# A nanobody against an EthD domain-containing protein

The surface covered by this nanobody lay on an EthD domain-containing protein from Sphingobium, where helices met a neighboring strand. It offered a patch of aromatic and aliphatic side chains, bordered by polar and charged groups.

Target sequence: MFKLLVSMRRKPGMSLDEFIRYYEEKHAPLARRILPPIGVYRRNYIRADDPLLASVGDGRASAASVDFDVITEAVYPTRAHAEAGIQAFFDADIMQVIRADEDEFVEAGSVKMYVVEVHQSAIP

Starting nanobody: QLQLVESGGGLVQAGGSMRLSCAASRNIINFFGGWHRQAPGKQRELVAKIGEVVANYADSVKGRFTISRDNTKNTVYLQMNSLKVEDTAVYYCAAFEVLLRRMYWGQGTQVTVSS

Predicted structure:
């Protein structure tokens, strides 16, 4: 099993709710339609407005210091499947479509992709 | 910053073979490599691409072209066999940086296949 993470920051002036709506209603369906099959495809939105993330008093870490609004998981059966997904961006038509759609809701230059090593504890 | 320089292009007769090289200015182990081409009056099209374990080819070149890489030399290669006049184009090396999802391009090298 092979997992990619993709981080993104929302376009300046866009609310988090607008960002979530666009990603879920427009971008995610588009990606599933034109990219090679993704197994698990999850978007984890950072709820900076959640009271648990509030900070008081000392100016240390707050939700406002997070430099992304979403971490997207793309999980593939094998490394070869994941590489095929990444290699899709060598297709100029696919790259153009994805980039044009990202321009509607993602801050330019904020997209980053990570290869991760997953470790999981057993559930008691 | 990554710079890519193609070499090995030139004139070749149909049915012949040619090997293109793409030298990178630094280590490319964390990049995917690729080749595109642009024939006169046409759009640039993907020819071949290679990651760590997977190589892939345009249908028009399958079985005739082979992409490879040598990370110790920071070089990507395109072996072109059974060349056709239709393969005449400027060939561009490409490298894809996975972390930043960024494409880098070379300047291109002319390949001309004569009948």
């Amino acid at each position: 099993m092979f997992k990619l993470l993709v981080s993104m920051r929302r376009k300046p002036g866009m609310s988090l709710d607008e960002f979530i709506r666009y990603y879920e209603e427009k971008h995610a369906p588009l990606a599933r339609r034109i990219l090679p099959p993704i197994g698990v495809y999850r978007r984890n939105y950072i709820r900076a407005d959640d009271p648990l993330l509030a900070s008081v008093g000392d100016g240390r870490a707050s939700a406002a210091s997070v430099d992304f609004d979403v971490i997207t998981e793309a999980v593939y059966p094998t490394r070869a499947h994941a590489e095929a997904g990444i290699q899709a961006f060598f297709d100029a038509d696919i790259m153009q479509v994805i980039r044009a759609d990202e321009d509607e809701f993602v801050e330019a230059g904020s997209v980053k992709m990570y290869v991760v090593e997953v470790h999981q504890s057993a559930i008691p | 910053q990554l710079q890519l320089v193609e070499s090995g292009g030139g004139l070749v007769q149909a049915g012949g073979s040619m090997r293109l090289s793409c030298a990178a200015s630094r280590n490319i182990i964390n990049f995917f490599g690729g080749w595109h081409r642009q024939a006169p009056g046409k759009q640039r099209e993907l020819v071949a691409k290679i990651g760590e374990v997977v190589a892939n080819y345009a249908d028009s070149v399958k079985g005739r072209f082979t992409i490879s890489r040598d990370n110790t030399k920071n070089t990507v290669y395109l072996q072109m066999n059974s060349l056709k006049v239709e393969d005449t184009a400027v060939y561009y090396c490409a490298a894809f940086e996975v972390l930043l999802r960024r494409m880098y391009w070379g300047q291109g090298t002319q390949v001309t296949v004569s009948s």

Initially, the binder's CDR1, framework and CDR3 gathered around target Phe90. CDR2 lay along target Arg79, Glu83 and Gln87, while CDR3 also reached target Met113 on the strand. Numbering is sequential along each chain, not an antibody scheme.

All structures and changes in binding described here were computed, and none was measured. Every replacement was in the binder and was made on the working design, the best one up to that point.

## Trial 1: leucine 100 to asparagine, arginine 101 to tyrosine

In CDR3, Leu100 touched target Lys112. Arg101 met target Phe89, Val111 and Met113, forming a salt bridge with Glu102 close to the like charge of Arg99.

The calculation favored the pair, which entered the working design. Asn100 hydrogen-bonded to target Lys112. Tyr101 kept the nonpolar contacts, lay against target Arg99 and hydrogen-bonded to Glu102. Relief of charge repulsion may have helped, although the two replacements were not separated.

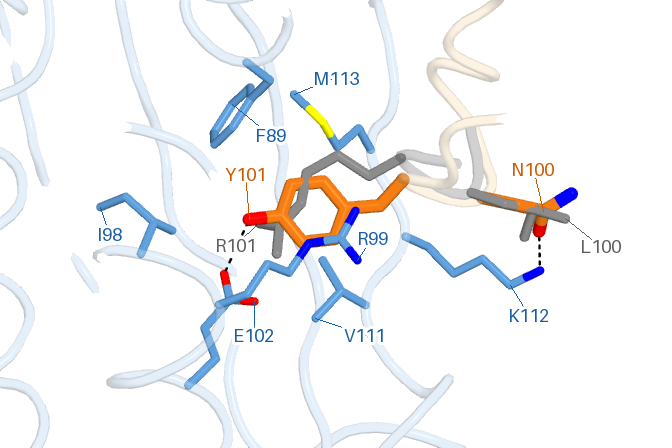
Leucine 100 to asparagine and arginine 101 to tyrosine near target Arg99, Glu102 and Lys112, with old side chains gray, new ones orange and target residues blue. The close-ups each come from a single predicted structure, whose polar contacts are dashed; the description keeps to bonds found in a majority of the models.

## Trial 2: valine 53 to tyrosine, asparagine 100 to glutamate

Val53 in CDR2 rested against target Arg79 and Glu83, and Asn100 hydrogen-bonded to target Lys112. The predicted effect was strongly negative. The variant could not be placed reliably, leaving no contacts to explain the result.

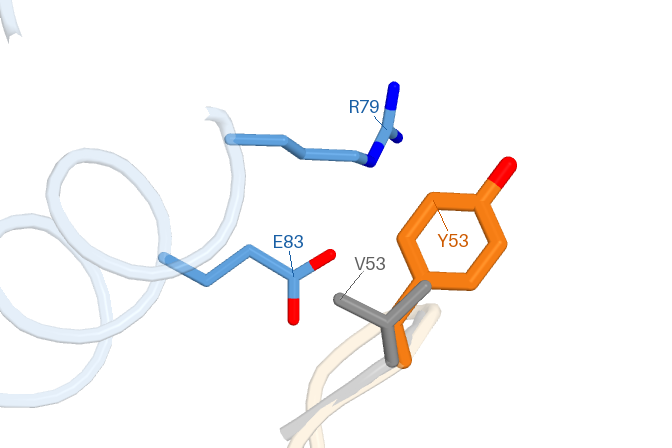
Valine 53 to tyrosine, overlaid on the earlier pose beside target Arg79 and Glu83.

## Trial 3: glutamate 52 to aspartate, valine 53 to glutamate

Both CDR2 residues touched target Arg79, Glu52 through a salt bridge, and both backbones hydrogen-bonded to target Glu83. The change was computed to be unfavorable. Asp52 kept the salt bridge, but both backbone bonds disappeared and Glu53 found no lasting partner. Extra negative charge near target Glu83 may have displaced the loop.

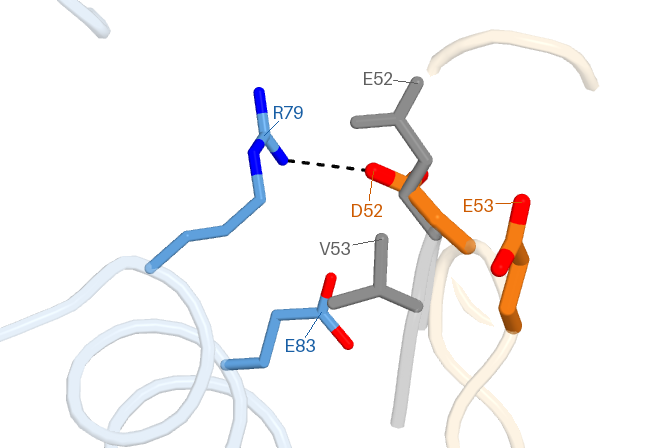
Glutamate 52 to aspartate and valine 53 to glutamate beside target Arg79 and Glu83.

## Trial 4: glycine 33 to arginine, leucine 99 to proline

Gly33 in CDR1 grazed target Phe90. Leu99 in CDR3 touched target Tyr114 and shared a main-chain hydrogen bond with Met113. The calculation disfavored the pair. Pro99 kept that bond but left Tyr114, while binder Phe96 lost target Phe89. Proline's rigidity or arginine's charge may have disturbed the aromatic packing.

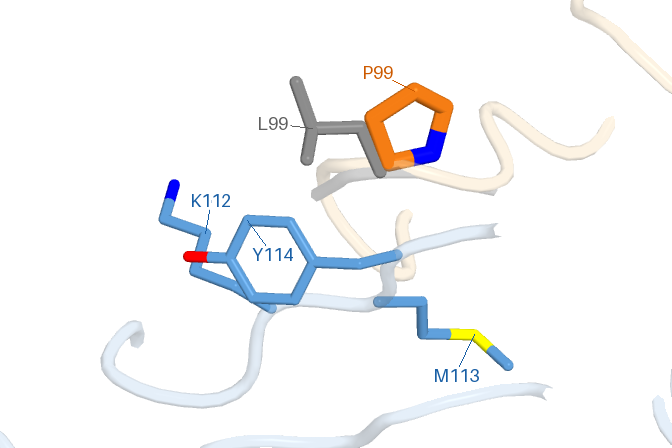
Leucine 99 to proline beside target Lys112, Met113 and Tyr114.

## Trial 5: phenylalanine 32 to tryptophan, alanine 94 to tyrosine

Phe32 in CDR1 nestled among target Glu83, Ile86, Gln87 and Phe90, and Ala94 in CDR3 also touched Phe90. These replacements were computed to be strongly unfavorable. No dependable binding geometry emerged, perhaps because the larger rings overcrowded the helix.

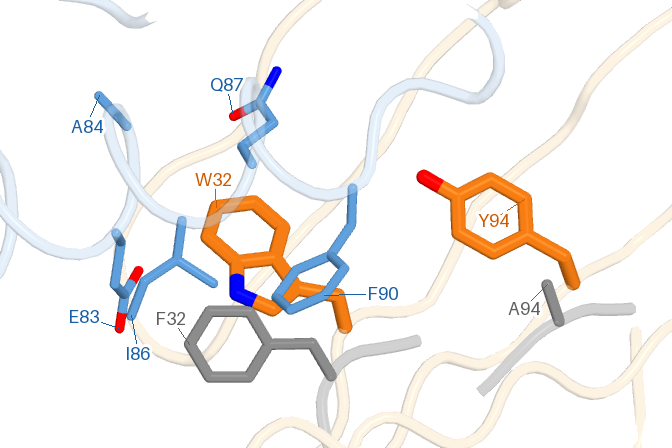
Phenylalanine 32 to tryptophan and alanine 94 to tyrosine near target Ile86 and Phe90.

## Trial 6: phenylalanine 96 to leucine, methionine 103 to phenylalanine

In CDR3, Phe96 contacted target Ile86, Phe89, Phe90 and Met113, while Met103 touched target Phe90. The calculation strongly disfavored the variant and left its position uncertain. Loss of the central ring at position 96 was a plausible cause.

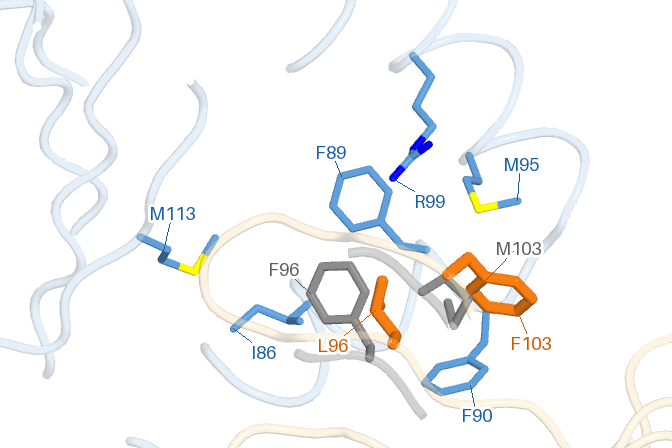
Phenylalanine 96 to leucine and methionine 103 to phenylalanine near target Phe89 and Phe90.

## Trial 7: phenylalanine 32 to tyrosine, valine 53 to tryptophan

Phe32 lay along the target helix from Glu83 to Phe90, and Val53 met target Arg79 and Glu83. The predicted effect was large and negative, with no trustworthy pose. Either the added hydroxyl or the bulky indole may have lacked room.

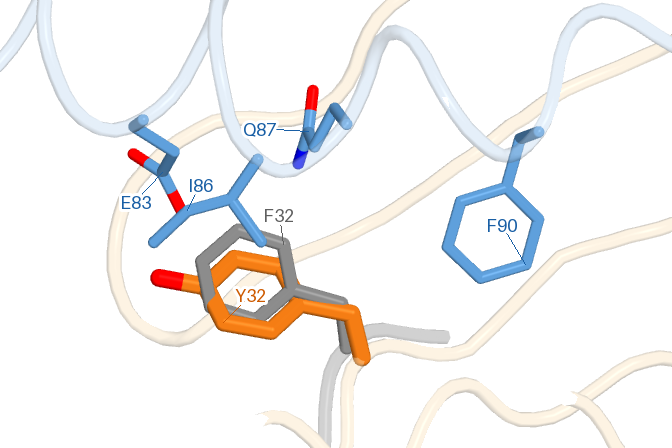
Phenylalanine 32 to tyrosine among target Glu83, Ile86, Gln87 and Phe90.

## Trial 8: phenylalanine 96 to asparagine, leucine 99 to glycine

Phe96 occupied the target's hydrophobic patch, and Leu99 adjoined target Met113 and Tyr114. The pair was heavily disfavored by the calculation, which found no convincing placement. A small polar amide probably made a poor substitute for the phenyl ring.

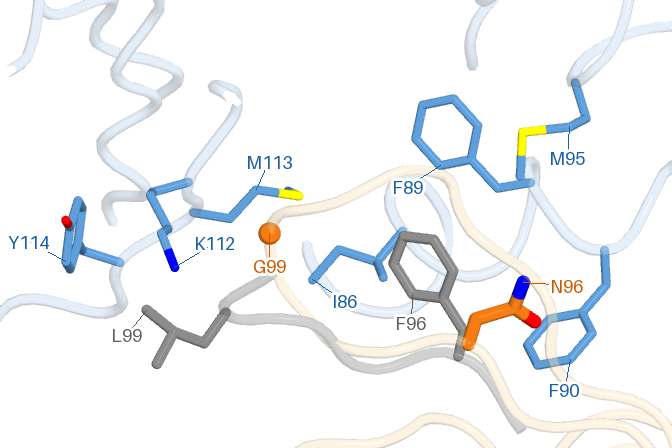
Phenylalanine 96 to asparagine and leucine 99 to glycine, overlaid on the earlier pose near target Phe89 and Met113.

## Trial 9: phenylalanine 32 to arginine, asparagine 100 to glutamate

Phe32 covered target Ile86 and Phe90, while Asn100 engaged target Lys112. The computed result was very unfavorable, and the interface was ill-defined. Burying arginine's charge against nonpolar groups could have been costly, though glutamate's share was unknown.

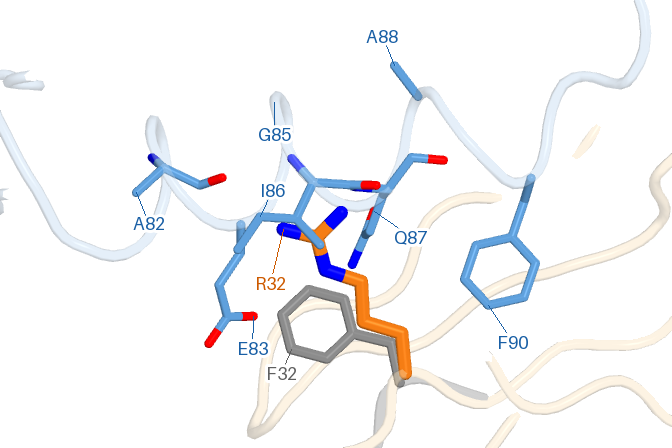
Phenylalanine 32 to arginine, overlaid on the earlier pose near target Ile86 and Phe90.

## Trial 10: phenylalanine 32 to tryptophan, valine 53 to asparagine

Phe32 and Val53 both touched target Glu83, reaching also to target Phe90 and Arg79, respectively. The predicted effect was strongly negative, without a reliable pose. Together with trial 5, this suggested that tryptophan fitted position 32 poorly, although it was never tried alone.

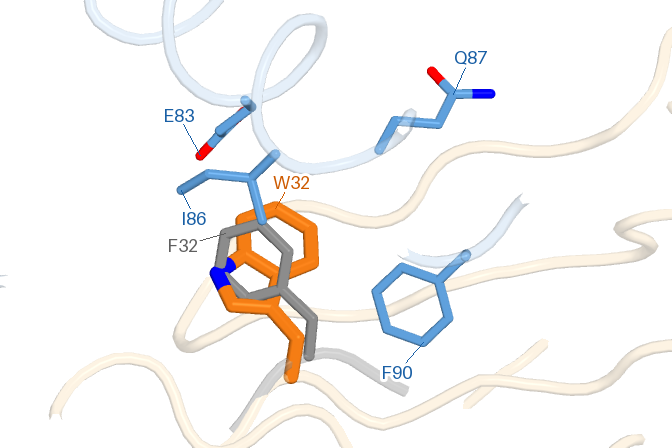
Phenylalanine 32 to tryptophan among target Glu83, Ile86, Gln87 and Phe90.

## Trial 11: asparagine 56 to glycine, phenylalanine 96 to serine

Asn56 in CDR2 hydrogen-bonded to target Gln87, and Phe96 spanned the target's helix and strand. The calculation strongly disfavored the change and gave no credible complex. Removing a hydrogen-bonding group and a central ring together probably left too little complementary surface.

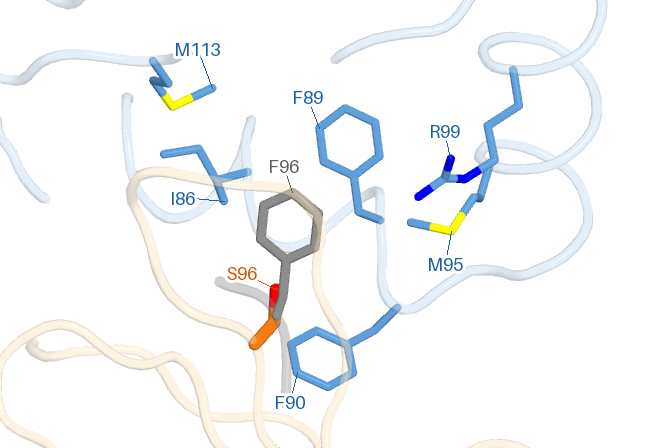
Phenylalanine 96 to serine near target Ile86, Phe89, Phe90 and Met113.

## Trial 12: glycine 33 to phenylalanine, leucine 99 to glutamine

Gly33 scarcely reached target Phe90, while Leu99 lay against target Tyr114 and bonded to the Met113 backbone. The predicted effect was positive, and both replacements were carried forward.

Phe33 still only brushed target Phe90. Gln99 kept the backbone bond without the Tyr114 contact, and binder Val98 gained target Met113. These shifts had also occurred in trial 4, so they did not explain the improvement.

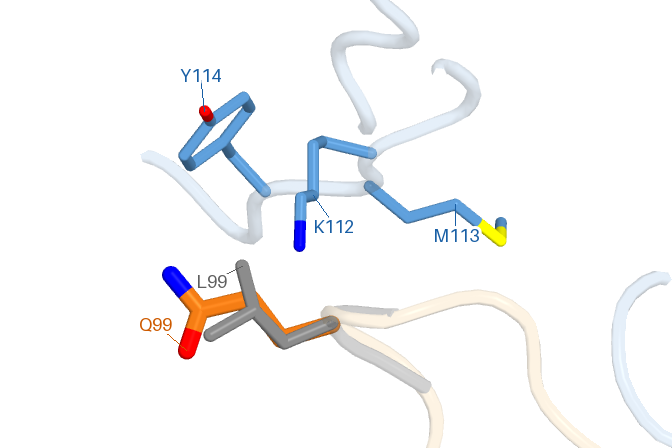
Leucine 99 to glutamine beside target Lys112, Met113 and Tyr114.

## Trial 13: lysine 49 to tyrosine, methionine 103 to phenylalanine

Lys49 in CDR2 lay across target Gln87 and Phe90 and formed a salt bridge with Asp91. Met103 touched target Phe90. The pair was computed to be favorable and joined the working design.

Tyr49 gave up the salt bridge but contacted target Glu83, Gln87 and Phe90, hydrogen-bonding to the backbones of the first two. Phe103 reached both target Phe89 and Phe90. Broader aromatic packing and the new bonds probably outweighed losses elsewhere, including the contacts of binder Phe32 and Val54 with target Gln87.

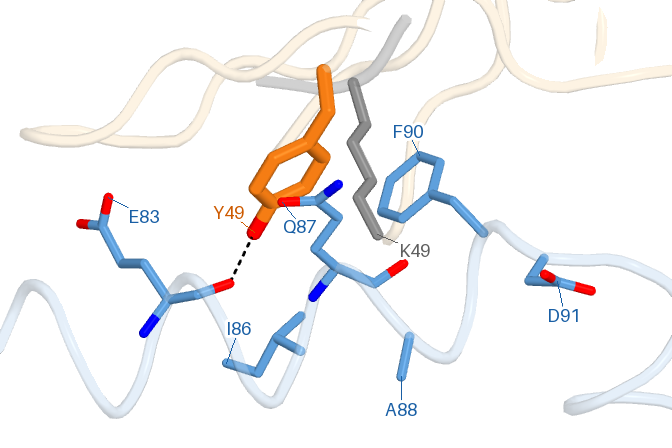
Lysine 49 to tyrosine near target Glu83, Gln87, Phe90 and Asp91.

## Trial 14: tyrosine 49 to lysine, valine 53 to glutamate

Tyr49 hydrogen-bonded to the target helix backbone, and Val53 touched target Arg79 and Ala80. The calculation disfavored this variant. Lys49 lacked those bonds, while Glu53 paired with target Arg79 but approached the like charge of Glu83. The new salt bridge apparently did not compensate.

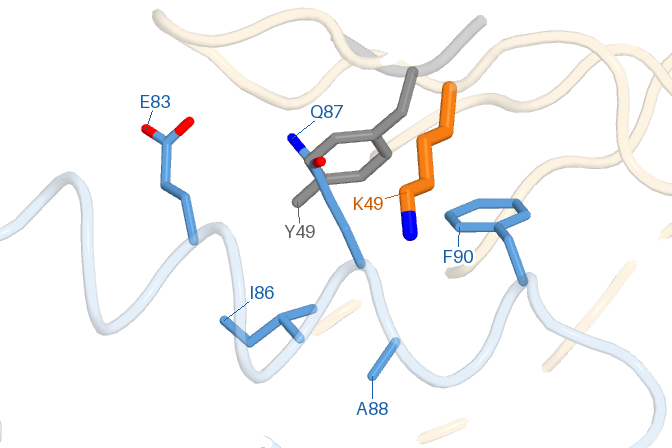
Tyrosine 49 to lysine near target Glu83, Gln87 and Phe90.

## Trial 15: tyrosine 49 to lysine, glutamine 99 to serine

Tyr49 engaged target Glu83, Gln87 and Phe90, and Gln99 bonded to the backbone of target Met113. The predicted effect was negative. Ser99 preserved its bond, whereas Lys49 bonded to target Gln87 but lost Glu83, pointing to position 49 as the likelier cause.

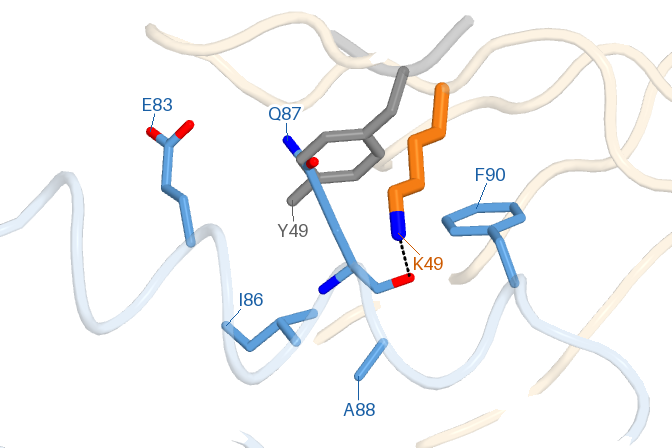
Tyrosine 49 to lysine beside target Glu83, Ile86 and Gln87.

## Trial 16: tyrosine 49 to lysine, glutamine 99 to glycine

Both original residues bonded to the target backbone, Tyr49 on the helix and Gln99 on the strand. Replacing them was computed to be unfavorable. Gly99 held the strand bond even without a side chain, but Lys49 made neither helix bond, which plausibly contributed.

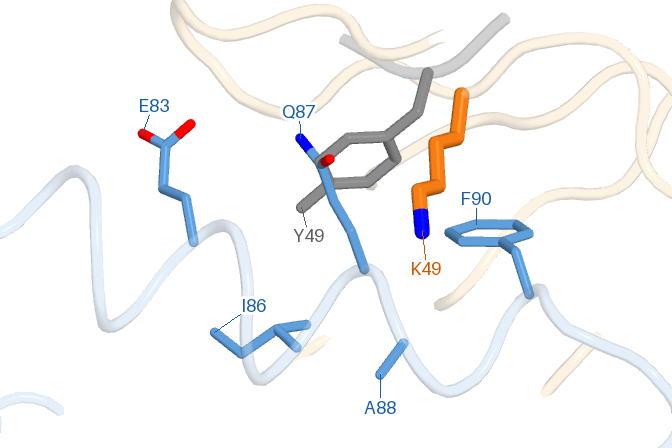
Tyrosine 49 to lysine facing target Glu83, Gln87 and Phe90.

## Trial 17: tyrosine 49 to lysine, asparagine 100 to leucine

Tyr49 hydrogen-bonded to target Glu83 and Gln87, and Asn100 to target Lys112. Restoring the starting residues was disfavored by the calculation. Lys49 touched target Gln87 and Phe90, and Leu100 touched target Lys112, but packing alone seemingly could not replace the hydrogen bonds.

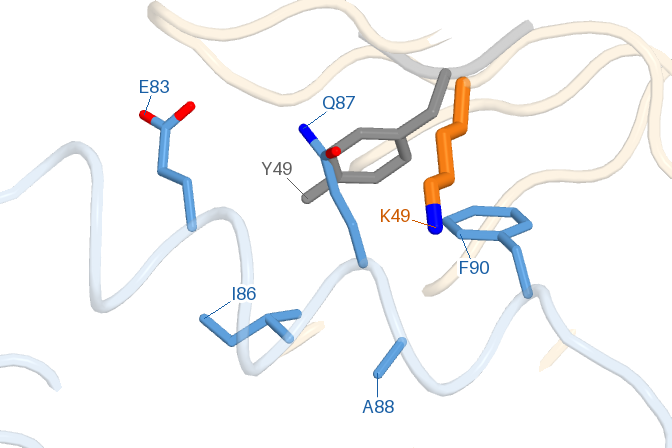
Tyrosine 49 to lysine alongside target Glu83, Gln87 and Phe90.

## Trial 18: tyrosine 49 to glutamate, glycine 51 to arginine

Tyr49 covered target Glu83, Gln87 and Phe90, while its CDR2 neighbor Gly51 skimmed Glu83. The predicted effect was sharply negative, and no secure placement was found. Charge repulsion from target Glu83 or crowding at position 51 could have been responsible.

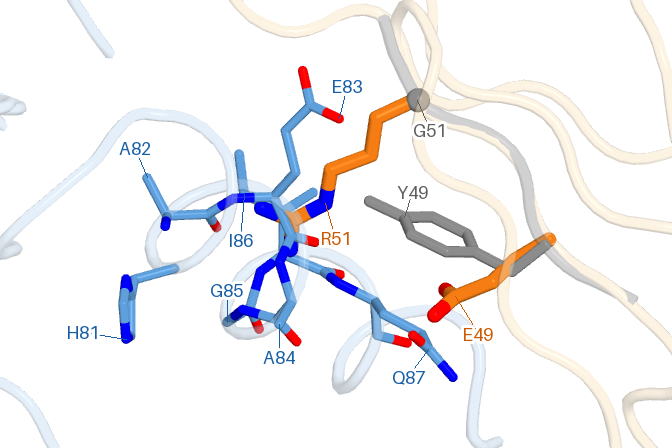
Tyrosine 49 to glutamate and glycine 51 to arginine, overlaid on the earlier pose near target Glu83 and Gln87.

## Trial 19: glycine 34 to valine, phenylalanine 103 to methionine

Gly34 in CDR1 had marginal contact with target Phe90, and Phe103 rested on target Phe89 and Phe90. The pair was computed to be strongly unfavorable. Val34 now pressed against Phe90, but binder Phe32 and Leu46 lost it, and Met103 missed target Phe89. Valine may have intruded into the space that received the target ring.

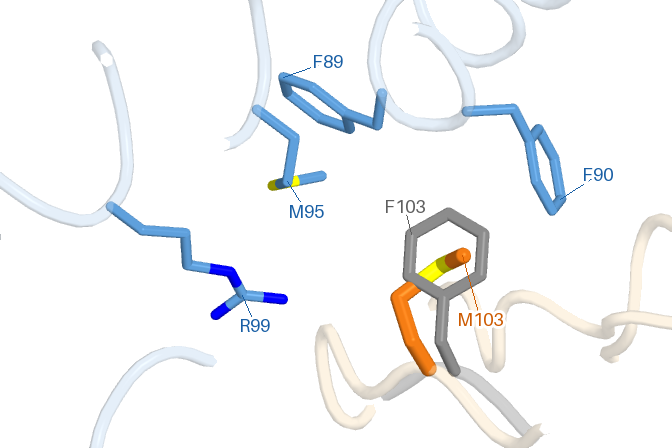
Phenylalanine 103 to methionine near target Phe89 and Phe90.

## What the target asks of a binder

The best design came from trial 13 and was strongly favored over the start by the calculation. It carried Phe33, Tyr49, Gln99, Asn100, Tyr101 and Phe103.

Final nanobody: QLQLVESGGGLVQAGGSMRLSCAASRNIINFFFGWHRQAPGKQRELVAYIGEVVANYADSVKGRFTISRDNTKNTVYLQMNSLKVEDTAVYYCAAFEVQNYRFYWGQGTQVTVSS

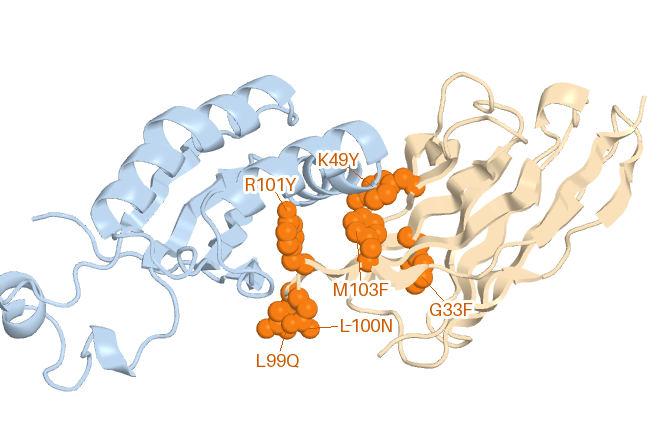
The final complex, with the target pale blue, the binder pale orange and side chains that differ from the start as orange spheres.

Because replacements came in pairs, preferences at single positions remained inferences. The predictions favored covering target Ile86, Phe89 and Phe90 with phenylalanines at binder positions 32, 96 and 103, supported by framework His36 and Leu46, with small residues at 34 and 94.

Around this core, they favored neutral hydrogen-bonding side chains: Tyr49 for the target helix backbone, Asn100 for target Lys112 and Tyr101 for target Glu102. The binder's main chain also carried the interface, with positions 52 to 54 bonding to target Glu83 and position 99 to target Met113.

The predictions went against variants that put a larger or more polar side chain at position 32, removed the ring at 49 or 96, added bulk at 34, 51 or 94, or replaced Val53 with an acidic, polar or aromatic residue.